Substitutions in an Antibody Fv Directed at an Asticcacaulis UPF0033 Protein

The target was a UPF0033 domain-containing protein from Asticcacaulis: MTNLTKYIVDARGHRCPVPTLRLRKRLEETSQGTVVILWVDDPMAKVDVPHFCNKNNYIITSFNFEGDFMTFAVTRSGAD

The starting Fv had heavy (HC) and light (LC) chains, each numbered sequentially: VH: QVQLVQSGAEVKKPGSSVKVSCKASGGSFSNKAVSWVRQAPGQGLEWMGGIIPILDLTNYAQKFQGRVTITADESSAYMELSSLRSEDTAVYYCATLKGEPTPTLFDYWGQGTLVTVSS VL: DIQMTQSPSTLSASVGDRVTITCRASQNINDYLAWYQQKPGKAPNLLIYKASTLQTGVPSRFSGSGSGTEFTLTISSLQPDDLATYYCQQHTQLPTFGQGTKVEVK

The two are predicted to dock like this:
């Protein structure tokens, strides 16, 4: 198992609230300063993920399209 | 390949605002984040803020919160800094993030825009 | 904010010397550390990211190491083209830069 799979949250095939709940769980399980990569194909994720991160003081540092899904790089702010 | 071309140098009075533009030539910002980094004479680099245009998502350094506004369209990004002071005299750079999934790295930089704030 | 502290502030070395610059983070940043080179009057240039990965086109005499809170940039054999100021920058979250290290030739 590579360290990359430890920090990837694959939520493809799921809709709200599953992608954001899995994201939160992984962020809570990792140390401060860890970047978690969310993979998601729910069309509403462009709205839902930023909204969820704002509510929870998570920082989105990168966003990309990977053809048929999106990726969000997310980290916790130090305020937790 | 992508070249970032910034607007020209400006001289401003204290209390005024400045808006610096950054244009992508040979490409676009459609899938890229854009950041603004400044450097006062003889000083280090200081990140001010950035935008992910497709999400309409901005983040600002706490030091600049309330004074900086960053916007973008498909081929251009803009940084407006208000309530200027002499310590805001600096070269202002726009920079793009390296491609996915690496967070907040800057692989392409504009040429810089000198903003001088003097009475 | 994550504070980044570089040392030394200024370094004098001869062509051919091994040069080492250090960078310390105020909290764990894993390996999300970048190094930039800046020559006078020019924009910074990305050298290294993820602590040890060389950016395309960067000479192999540059290398990076470290994780957690302590990082180094090494130039194995200093060349005249390497005279510049070097900055570290954490890229885990909202970016912060070190204060810079100016490398001069003696």
């Amino acid at each position: 198992m590579t360290n990359l799979t430890k920090y990837i949250v694959d939520a493809r095939g799921h809709r709200c609230p599953v992608p954001t709940l899995r994201l939160r769980k992984r962020l809570e399980e990792t140390s401060q300063g860890t970047v978690v990569i969310l993979w998601v194909d729910d069309p509403m994720a462009k709205v839902d993920v930023p909204h969820f991160c704002n509510k929870n003081n998570y920082i989105i540092t990168s966003f990309n399209f990977e053809g048929d899904f999106m990726t969000f790089a997310v980290t916790r702010s130090g305020a937790d | 390949q992508v070249q970032l071309v910034q607007s020209g140098a400006e001289v401003k009075k204290p209390g005024s605002s400045v808006k610096v533009s950054c244009k992508a030539s040979g490409g676009s910002f459609s899938n890229k984040a854009v950041s603004w980094v400044r450097q006062a004479p003889g000083q280090g680099l200081e990140w001010m803020g950035g935008i992910i245009p497709i999400l309409d998502l901005t983040n600002y350094a706490q030091k600049f919160q309330g004074r900086v506004t960053i916007t973008a369209d498909e081929s251009s990004a803009y940084m407006e800094l208000s309530s200027l002071r002499s310590e805001d005299t600096a070269v202002y750079y726009c920079a793009t993030l390296k491609g996915e999934p690496t967070p907040t790295l800057f692989d392409y930089w504009g040429q810089g825009t000198l903003v001088t704030v003097s009475s | 904010d994550i504070q980044m502290t570089q040392s030394p502030s200024t370094l004098s070395a001869s062509v051919g010397d091994r040069v080492t610059i250090t960078c310390r983070a105020s909290q764990n940043i894993n390996d999300y550390l970048a190094w930039y080179q800046q020559k006078p009057g020019k924009a910074p240039n990305l050298l290294i990211y993820k602590a040890s990965t060389l950016q395309t086109g960067v000479p192999s005499r540059f290398s990076g190491s470290g994780s957690g809170t302590e990082f180094t940039l090494t130039i194995s054999s200093l060349q005249p083209d390497d005279l510049a100021t070097y900055y570290c920058q954490q890229h885990t979250q909202l970016p912060t830069f070190g204060q810079g290290t100016k490398v001069e030739v003696k």

All structures and binding outcomes were predicted computationally; none was measured.

The first step put lysine in place of LC Gln93, a CDR-L3 residue that grazed target Gln32, Ile59, Thr61, Thr75 and Arg76. In predicted binding, the advantage went to the parent sequence, meaning the best design so far. The lysine hydrogen-bonded to the backbone of target Ser77, but its charge may have been unwelcome near Arg76.

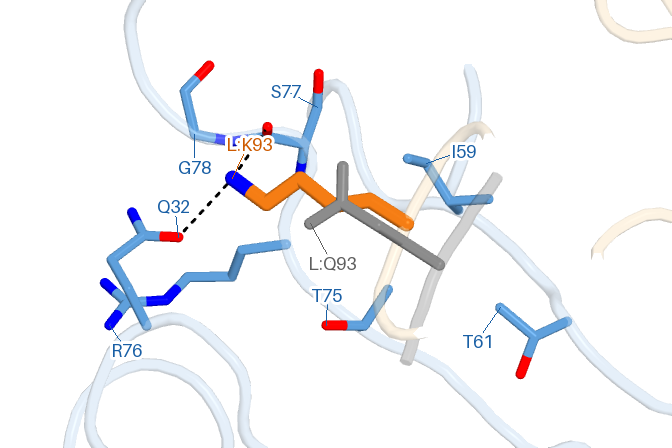
Lysine in place of LC Gln93 near target Arg76 and Ser77, with the old side chain gray, the new one orange and target residues blue. Here and below, any dashes link polar atoms that lie close in one sampled model; only those that persist from model to model count as bonds in the text.

The second step put methionine in place of HC Ile52, which brushed target Ile60, Ser62 and Phe63, and tryptophan in place of LC Tyr32, which rested on target Val35. The predicted effect was neither stronger nor weaker binding, and the parent sequence stayed. Methionine reached Ser62, while tryptophan apparently served much as tyrosine had, laying an aromatic ring against Val35.

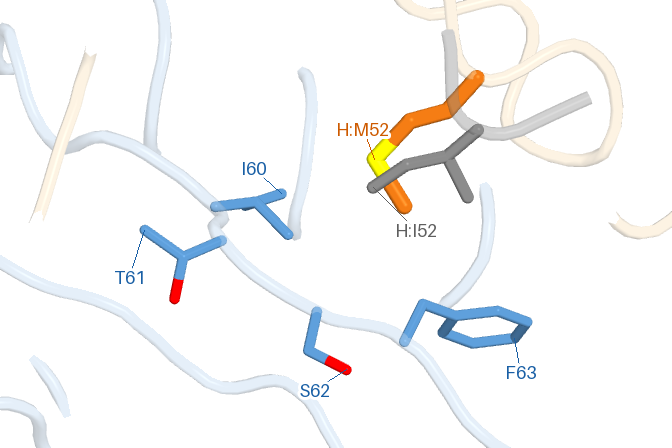
Methionine in place of HC Ile52, beside target Ile60 to Phe63.

In CDR-H3, arginine replaced HC Leu97, which skimmed target Thr61, and serine replaced HC Thr104, which packed against it. The pair was predicted to impair binding and was dropped. Arginine found no lasting partner, and serine scarcely reached Thr61, perhaps for want of threonine's methyl group.

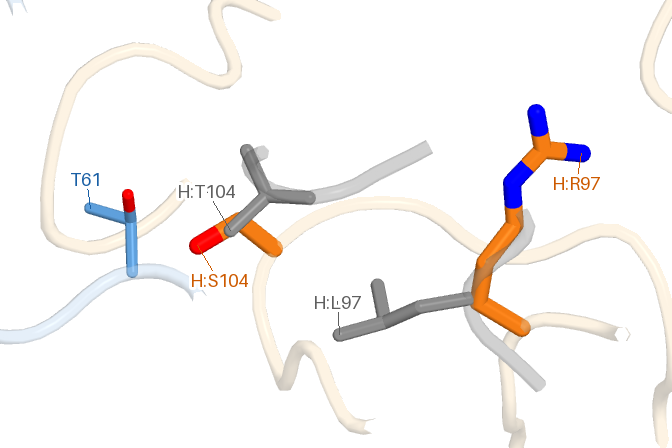
Arginine and serine in place of HC Leu97 and Thr104, with target Thr61.

Tryptophan was next tried in place of HC Ile54, which lay in CDR-H2 against target Phe63 and Phe65. Predicted affinity fell far below that of the parent sequence. The variant could not be placed reliably on the target, suggesting that the indole was too bulky for this site.

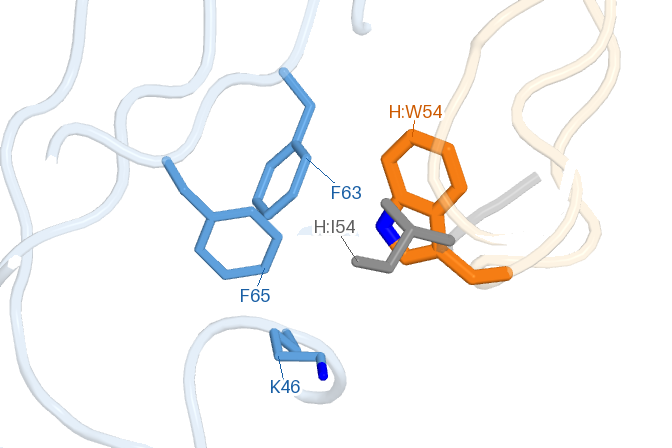
Tryptophan in place of HC Ile54, with target Lys46, Phe63 and Phe65.

Lysine then replaced HC Leu55, which nestled among target Lys46, Pro50, Phe63 and Phe72, and arginine replaced HC Pro101, which grazed target Ile37 and Ser62. With this pair, modelled binding became much worse. No dependable binding geometry emerged. A positive charge in a hydrophobic patch beside Lys46 was a plausible cause, although the arginine may have contributed.

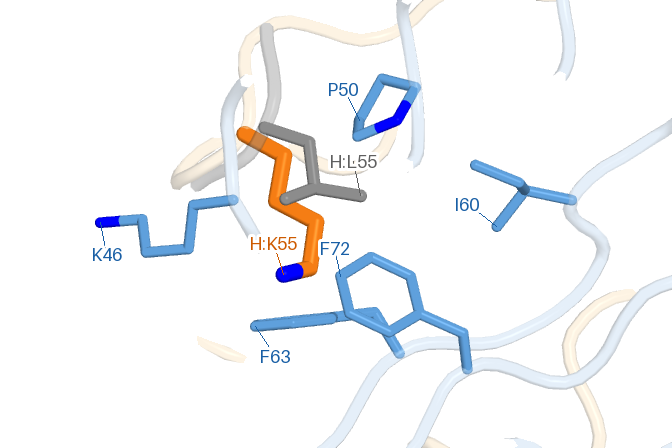
Lysine in place of HC Leu55, overlaid on the parent's pose near target Lys46, Pro50, Phe63 and Phe72.

The sixth step put aspartate in place of LC Asn30, which hydrogen-bonded to target Thr34 and the Gly33 backbone, and threonine in place of LC Gln93, loosely engaged around target Thr75. The predicted advantage lay with the variant, which became the parent sequence. Aspartate lost the Gly33 bond but both bonded to and packed against Thr34, while threonine made only glancing contacts. A carboxylate may have suited the Thr34 hydroxyl, but neither substitution was tested alone.

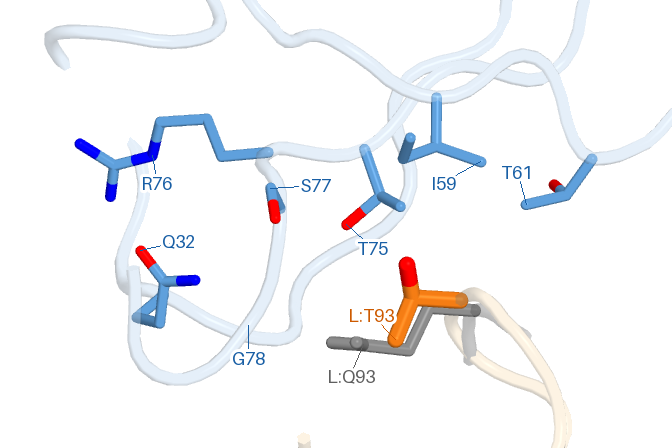
Threonine in place of LC Gln93, near target Ile59, Thr61 and Thr75 to Gly78.

In CDR-L1, proline replaced LC Ile29, which brushed target Gly33, and asparagine replaced LC Tyr32, the partner of target Val35. The predicted effect was far weaker binding. The modelled complex was uncertain; proline may have distorted the loop, or asparagine may have left Val35 uncovered.

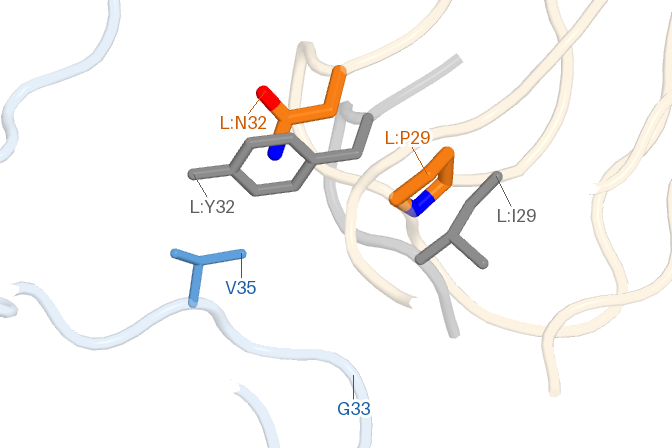
Proline and asparagine in place of LC Ile29 and Tyr32, with target Gly33 and Val35.

Isoleucine was then put in place of LC Tyr32, over target Val35, with phenylalanine in place of LC Thr92, which by now hydrogen-bonded to the target Gly33 backbone. These substitutions severely impaired modelled binding. No trustworthy pose was found, and either losing the ring at 32 or crowding at 92 could have been responsible.

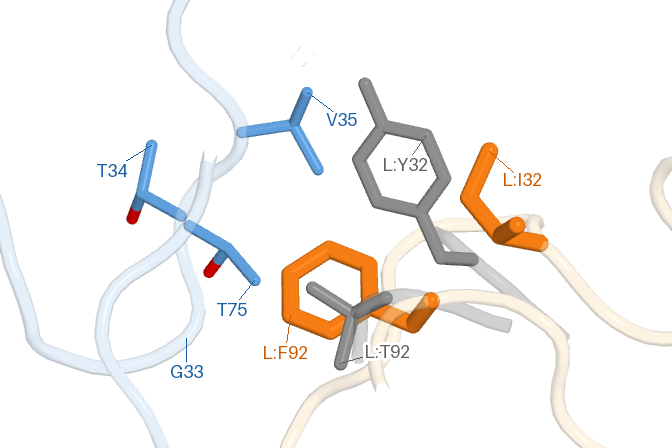
Isoleucine and phenylalanine in place of LC Tyr32 and Thr92, near target Gly33, Val35 and Thr75.

The ninth step combined alanine in place of HC Leu55, then touching target Pro50, Ile60, Phe63 and Phe72, with tryptophan in place of LC Tyr32, against target Val35. Computed affinity was greatly diminished, and the Fv had no convincing placement. Because the tryptophan had been tolerated in the second step, loss of leucine's hydrophobic bulk was the likelier cause.

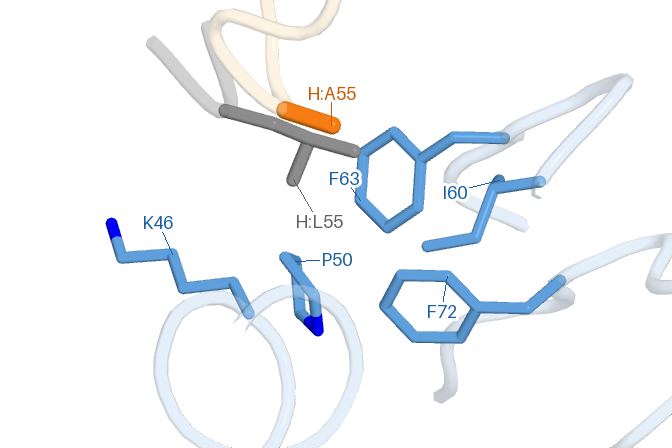
Alanine in place of HC Leu55, among target Pro50, Ile60, Phe63 and Phe72.

Asparagine next replaced HC Leu57, which leaned on target Ile60. Here predicted binding got better, and the substitution was carried forward. Asparagine only skimmed target Pro50, Asn54 and Ile60, but HC Ile52 now packed against Ile60, and LC Gln27 and Thr93 hydrogen-bonded to the backbones of target Gly78 and Arg76, respectively. The gain may thus have come from a subtle reseating of the Fv.

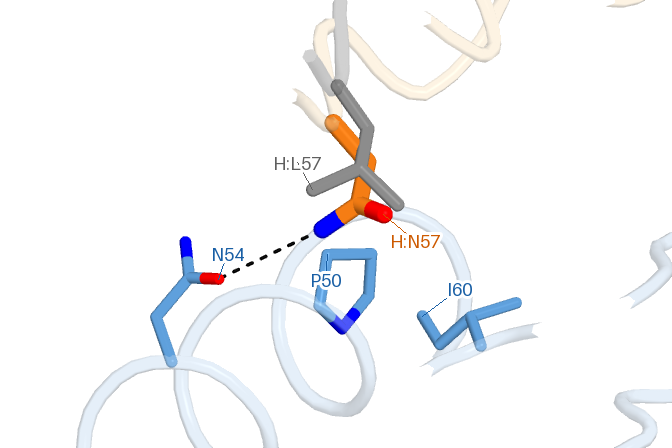
Asparagine in place of HC Leu57, with target Pro50, Asn54 and Ile60.

The eleventh step put isoleucine in place of HC Pro101, by then against target Phe63 and Asn64, and alanine in place of LC Thr92, bonded to the target Gly33 backbone. The computed comparison favored the variant, and both substitutions entered the parent sequence. Isoleucine packed against Phe63 and formed a backbone-to-backbone hydrogen bond with it, while HC Thr102 settled against target Ser62. Alanine lost the Gly33 bond, and LC Gln27 and Asn28 also lost hydrogen bonds. Unlike proline, isoleucine has a backbone NH to offer a target strand, which may have outweighed these losses, although its contribution was not isolated.

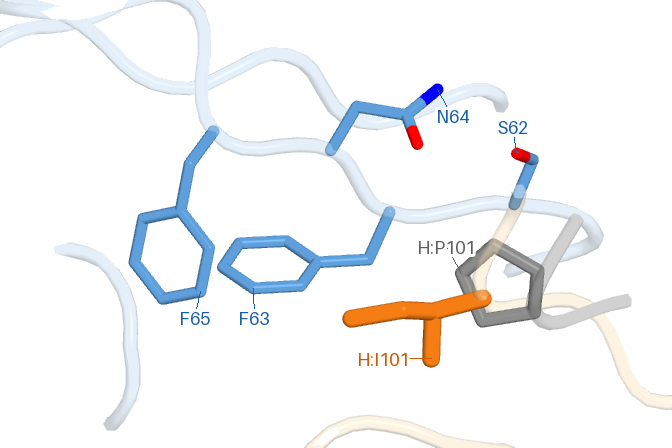
Isoleucine in place of HC Pro101, beside target Ser62 to Phe65.

Isoleucine was then tried in place of LC Leu94, which rested on target Ile59. Binding was expected to be neither stronger nor weaker, so leucine stayed. The isomer kept the Ile59 contact, consistent with its similar size and chemistry, and added packing elsewhere brought no evident benefit.

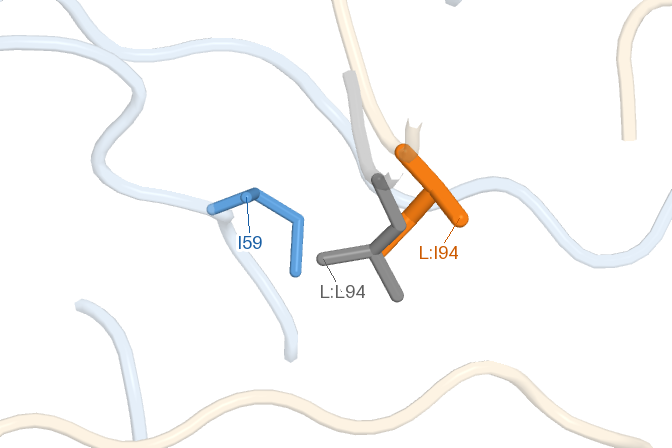
Isoleucine in place of LC Leu94, with target Ile59.

Leucine next replaced HC Ile52, packed against target Ile60, and serine replaced HC Asn57, lightly touching target Pro50, Asn54 and Ile60. The pair was predicted to impair binding. Leucine only grazed Ile60 and Phe63, and serine held no stable contact, so CDR-H2 may have fitted more loosely.

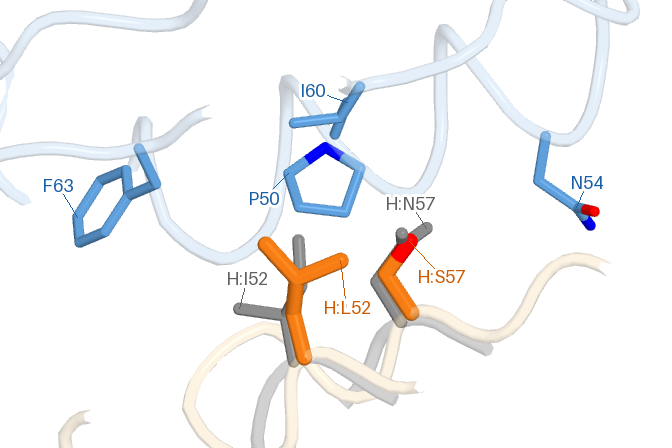
Leucine and serine in place of HC Ile52 and Asn57, near target Pro50, Asn54, Ile60 and Phe63.

The fourteenth step put threonine in place of LC Gln27, which brushed target Gln32 and Gly33, and histidine in place of LC Thr93, which now only skimmed target Ile59, Thr61, Thr75 and Arg76. Predicted affinity was roughly retained, and the parent sequence stood. Histidine packed against Thr75 and bonded to the Arg76 backbone, while LC Thr27 lost touch with the target. These changes were perhaps minor, or offset each other.

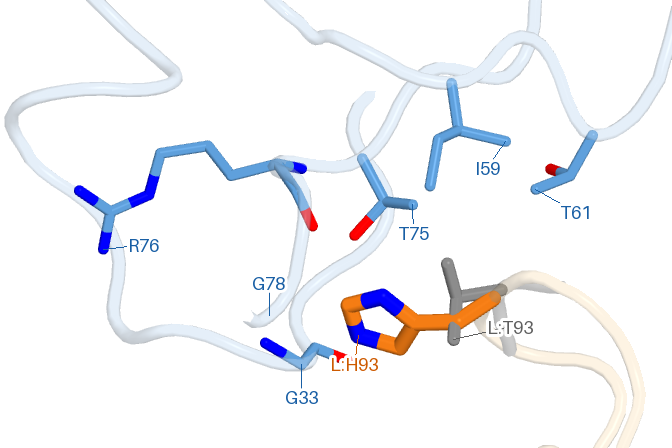
Histidine in place of LC Thr93, near target Thr75 and Arg76.

Aspartate then replaced HC Thr104, against target Thr61, and glutamine replaced LC Leu94, against target Ile59. In this case modelled binding became far worse. Both contacts persisted and others appeared, so contacts alone did not explain the result. Partly burying charged or polar groups may have been costly.

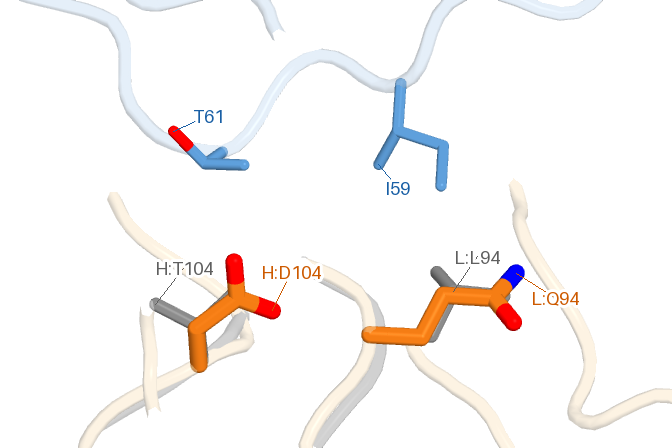
Aspartate in place of HC Thr104 and glutamine in place of LC Leu94, with target Ile59 and Thr61.

The sixteenth step put glutamine in place of HC Glu100, then hydrogen-bonded to target Ser62, and leucine in place of HC Thr102, which touched Ser62 and bonded to the target Thr61 backbone. The parent sequence held a large predicted advantage. Glutamine merely brushed target Asn64, and leucine kept only the packing on Ser62, so the loss of the hydrogen bonds was a likely cause.

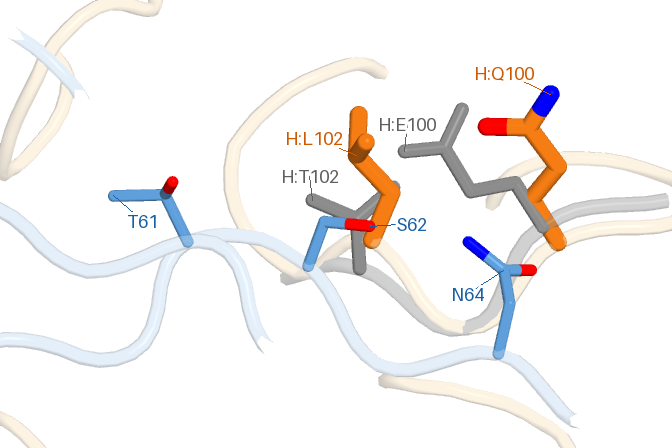
Glutamine and leucine in place of HC Glu100 and Thr102, with target Thr61, Ser62 and Asn64.

Phenylalanine next replaced HC Leu55, seated among target Lys46, Pro50, Ile60, Phe63 and Phe72, and valine replaced LC Thr93, in loose contact around target Thr75. The computed effect was much weaker binding. Valine packed against Thr75, but phenylalanine lost Ile60, and HC Ile54 parted from target Phe65. The larger ring may have displaced CDR-H2, though a role for valine was not excluded.

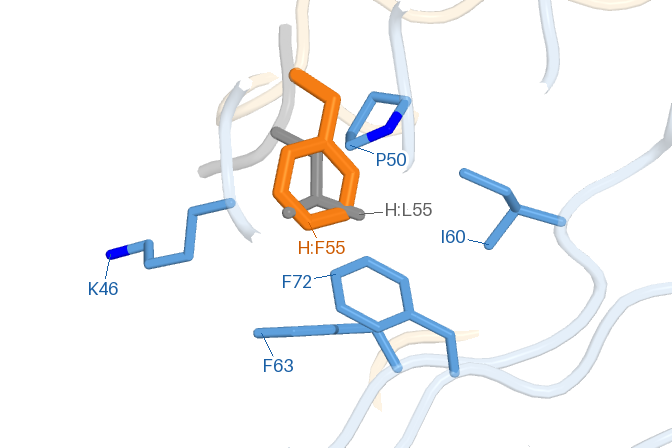
Phenylalanine in place of HC Leu55, among target Lys46, Pro50, Ile60, Phe63 and Phe72.

Valine was then put in place of HC Ile52, against target Ile60, with isoleucine in place of HC Glu100, bonded to target Ser62. Together they were predicted to impair binding. The shorter valine no longer held Ile60, and isoleucine's side chain could not hydrogen-bond to Ser62; either loss may have mattered.

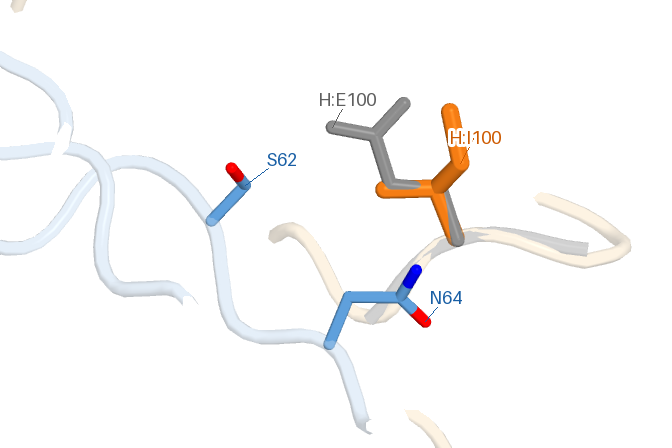
Isoleucine in place of HC Glu100, with target Ser62 and Asn64.

The best design was therefore that of the eleventh step, carrying HC Asn57 and Ile101 with LC Asp30, Ala92 and Thr93. It had a confidently modelled interface and was predicted to bind far better than the starting Fv: VH: QVQLVQSGAEVKKPGSSVKVSCKASGGSFSNKAVSWVRQAPGQGLEWMGGIIPILDNTNYAQKFQGRVTITADESSAYMELSSLRSEDTAVYYCATLKGEITPTLFDYWGQGTLVTVSS VL: DIQMTQSPSTLSASVGDRVTITCRASQNIDDYLAWYQQKPGKAPNLLIYKASTLQTGVPSRFSGSGSGTEFTLTISSLQPDDLATYYCQQHATLPTFGQGTKVEVK

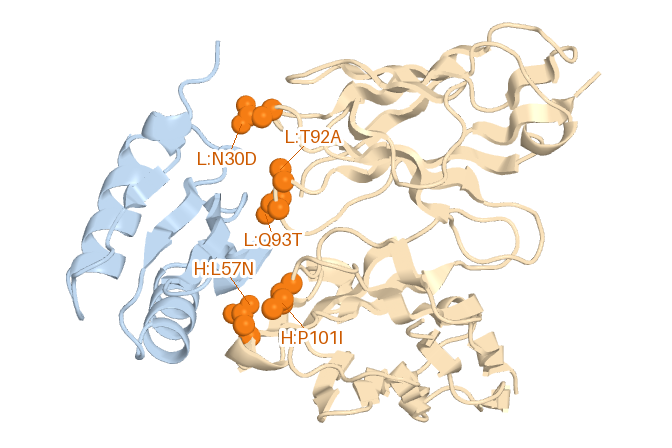
The final complex, with the target pale blue, the binder pale orange and side chains that differ from the start as orange spheres.

Overall, the predictions favored hydrophobic packing and hydrogen bonding along the target strand from Ile59 to Phe65. Medium-sized aliphatic side chains suited CDR-H2, with HC Ile52 on target Ile60, HC Ile54 on target Phe63 and Phe65, and HC Leu55 between that strand and the helix bearing Lys46 and Pro50. Asparagine was preferred to leucine at HC 57. In CDR-H3, the favored arrangement had HC Glu100 bonding to target Ser62, HC Ile101 and Thr102 bonding to the strand's backbone, and HC Thr104 against target Thr61. The light chain did best with an aromatic ring at LC 32 over target Val35 and leucine or isoleucine at LC 94 on target Ile59. The predictions disfavored tryptophan at HC 54 and lysine at LC 93. On the less certain evidence of paired substitutions, they also argued against shrinking, enlarging or charging HC 55, removing the ring at LC 32, making LC 94 polar, altering HC Thr104, and giving up the CDR-H3 hydrogen bonds.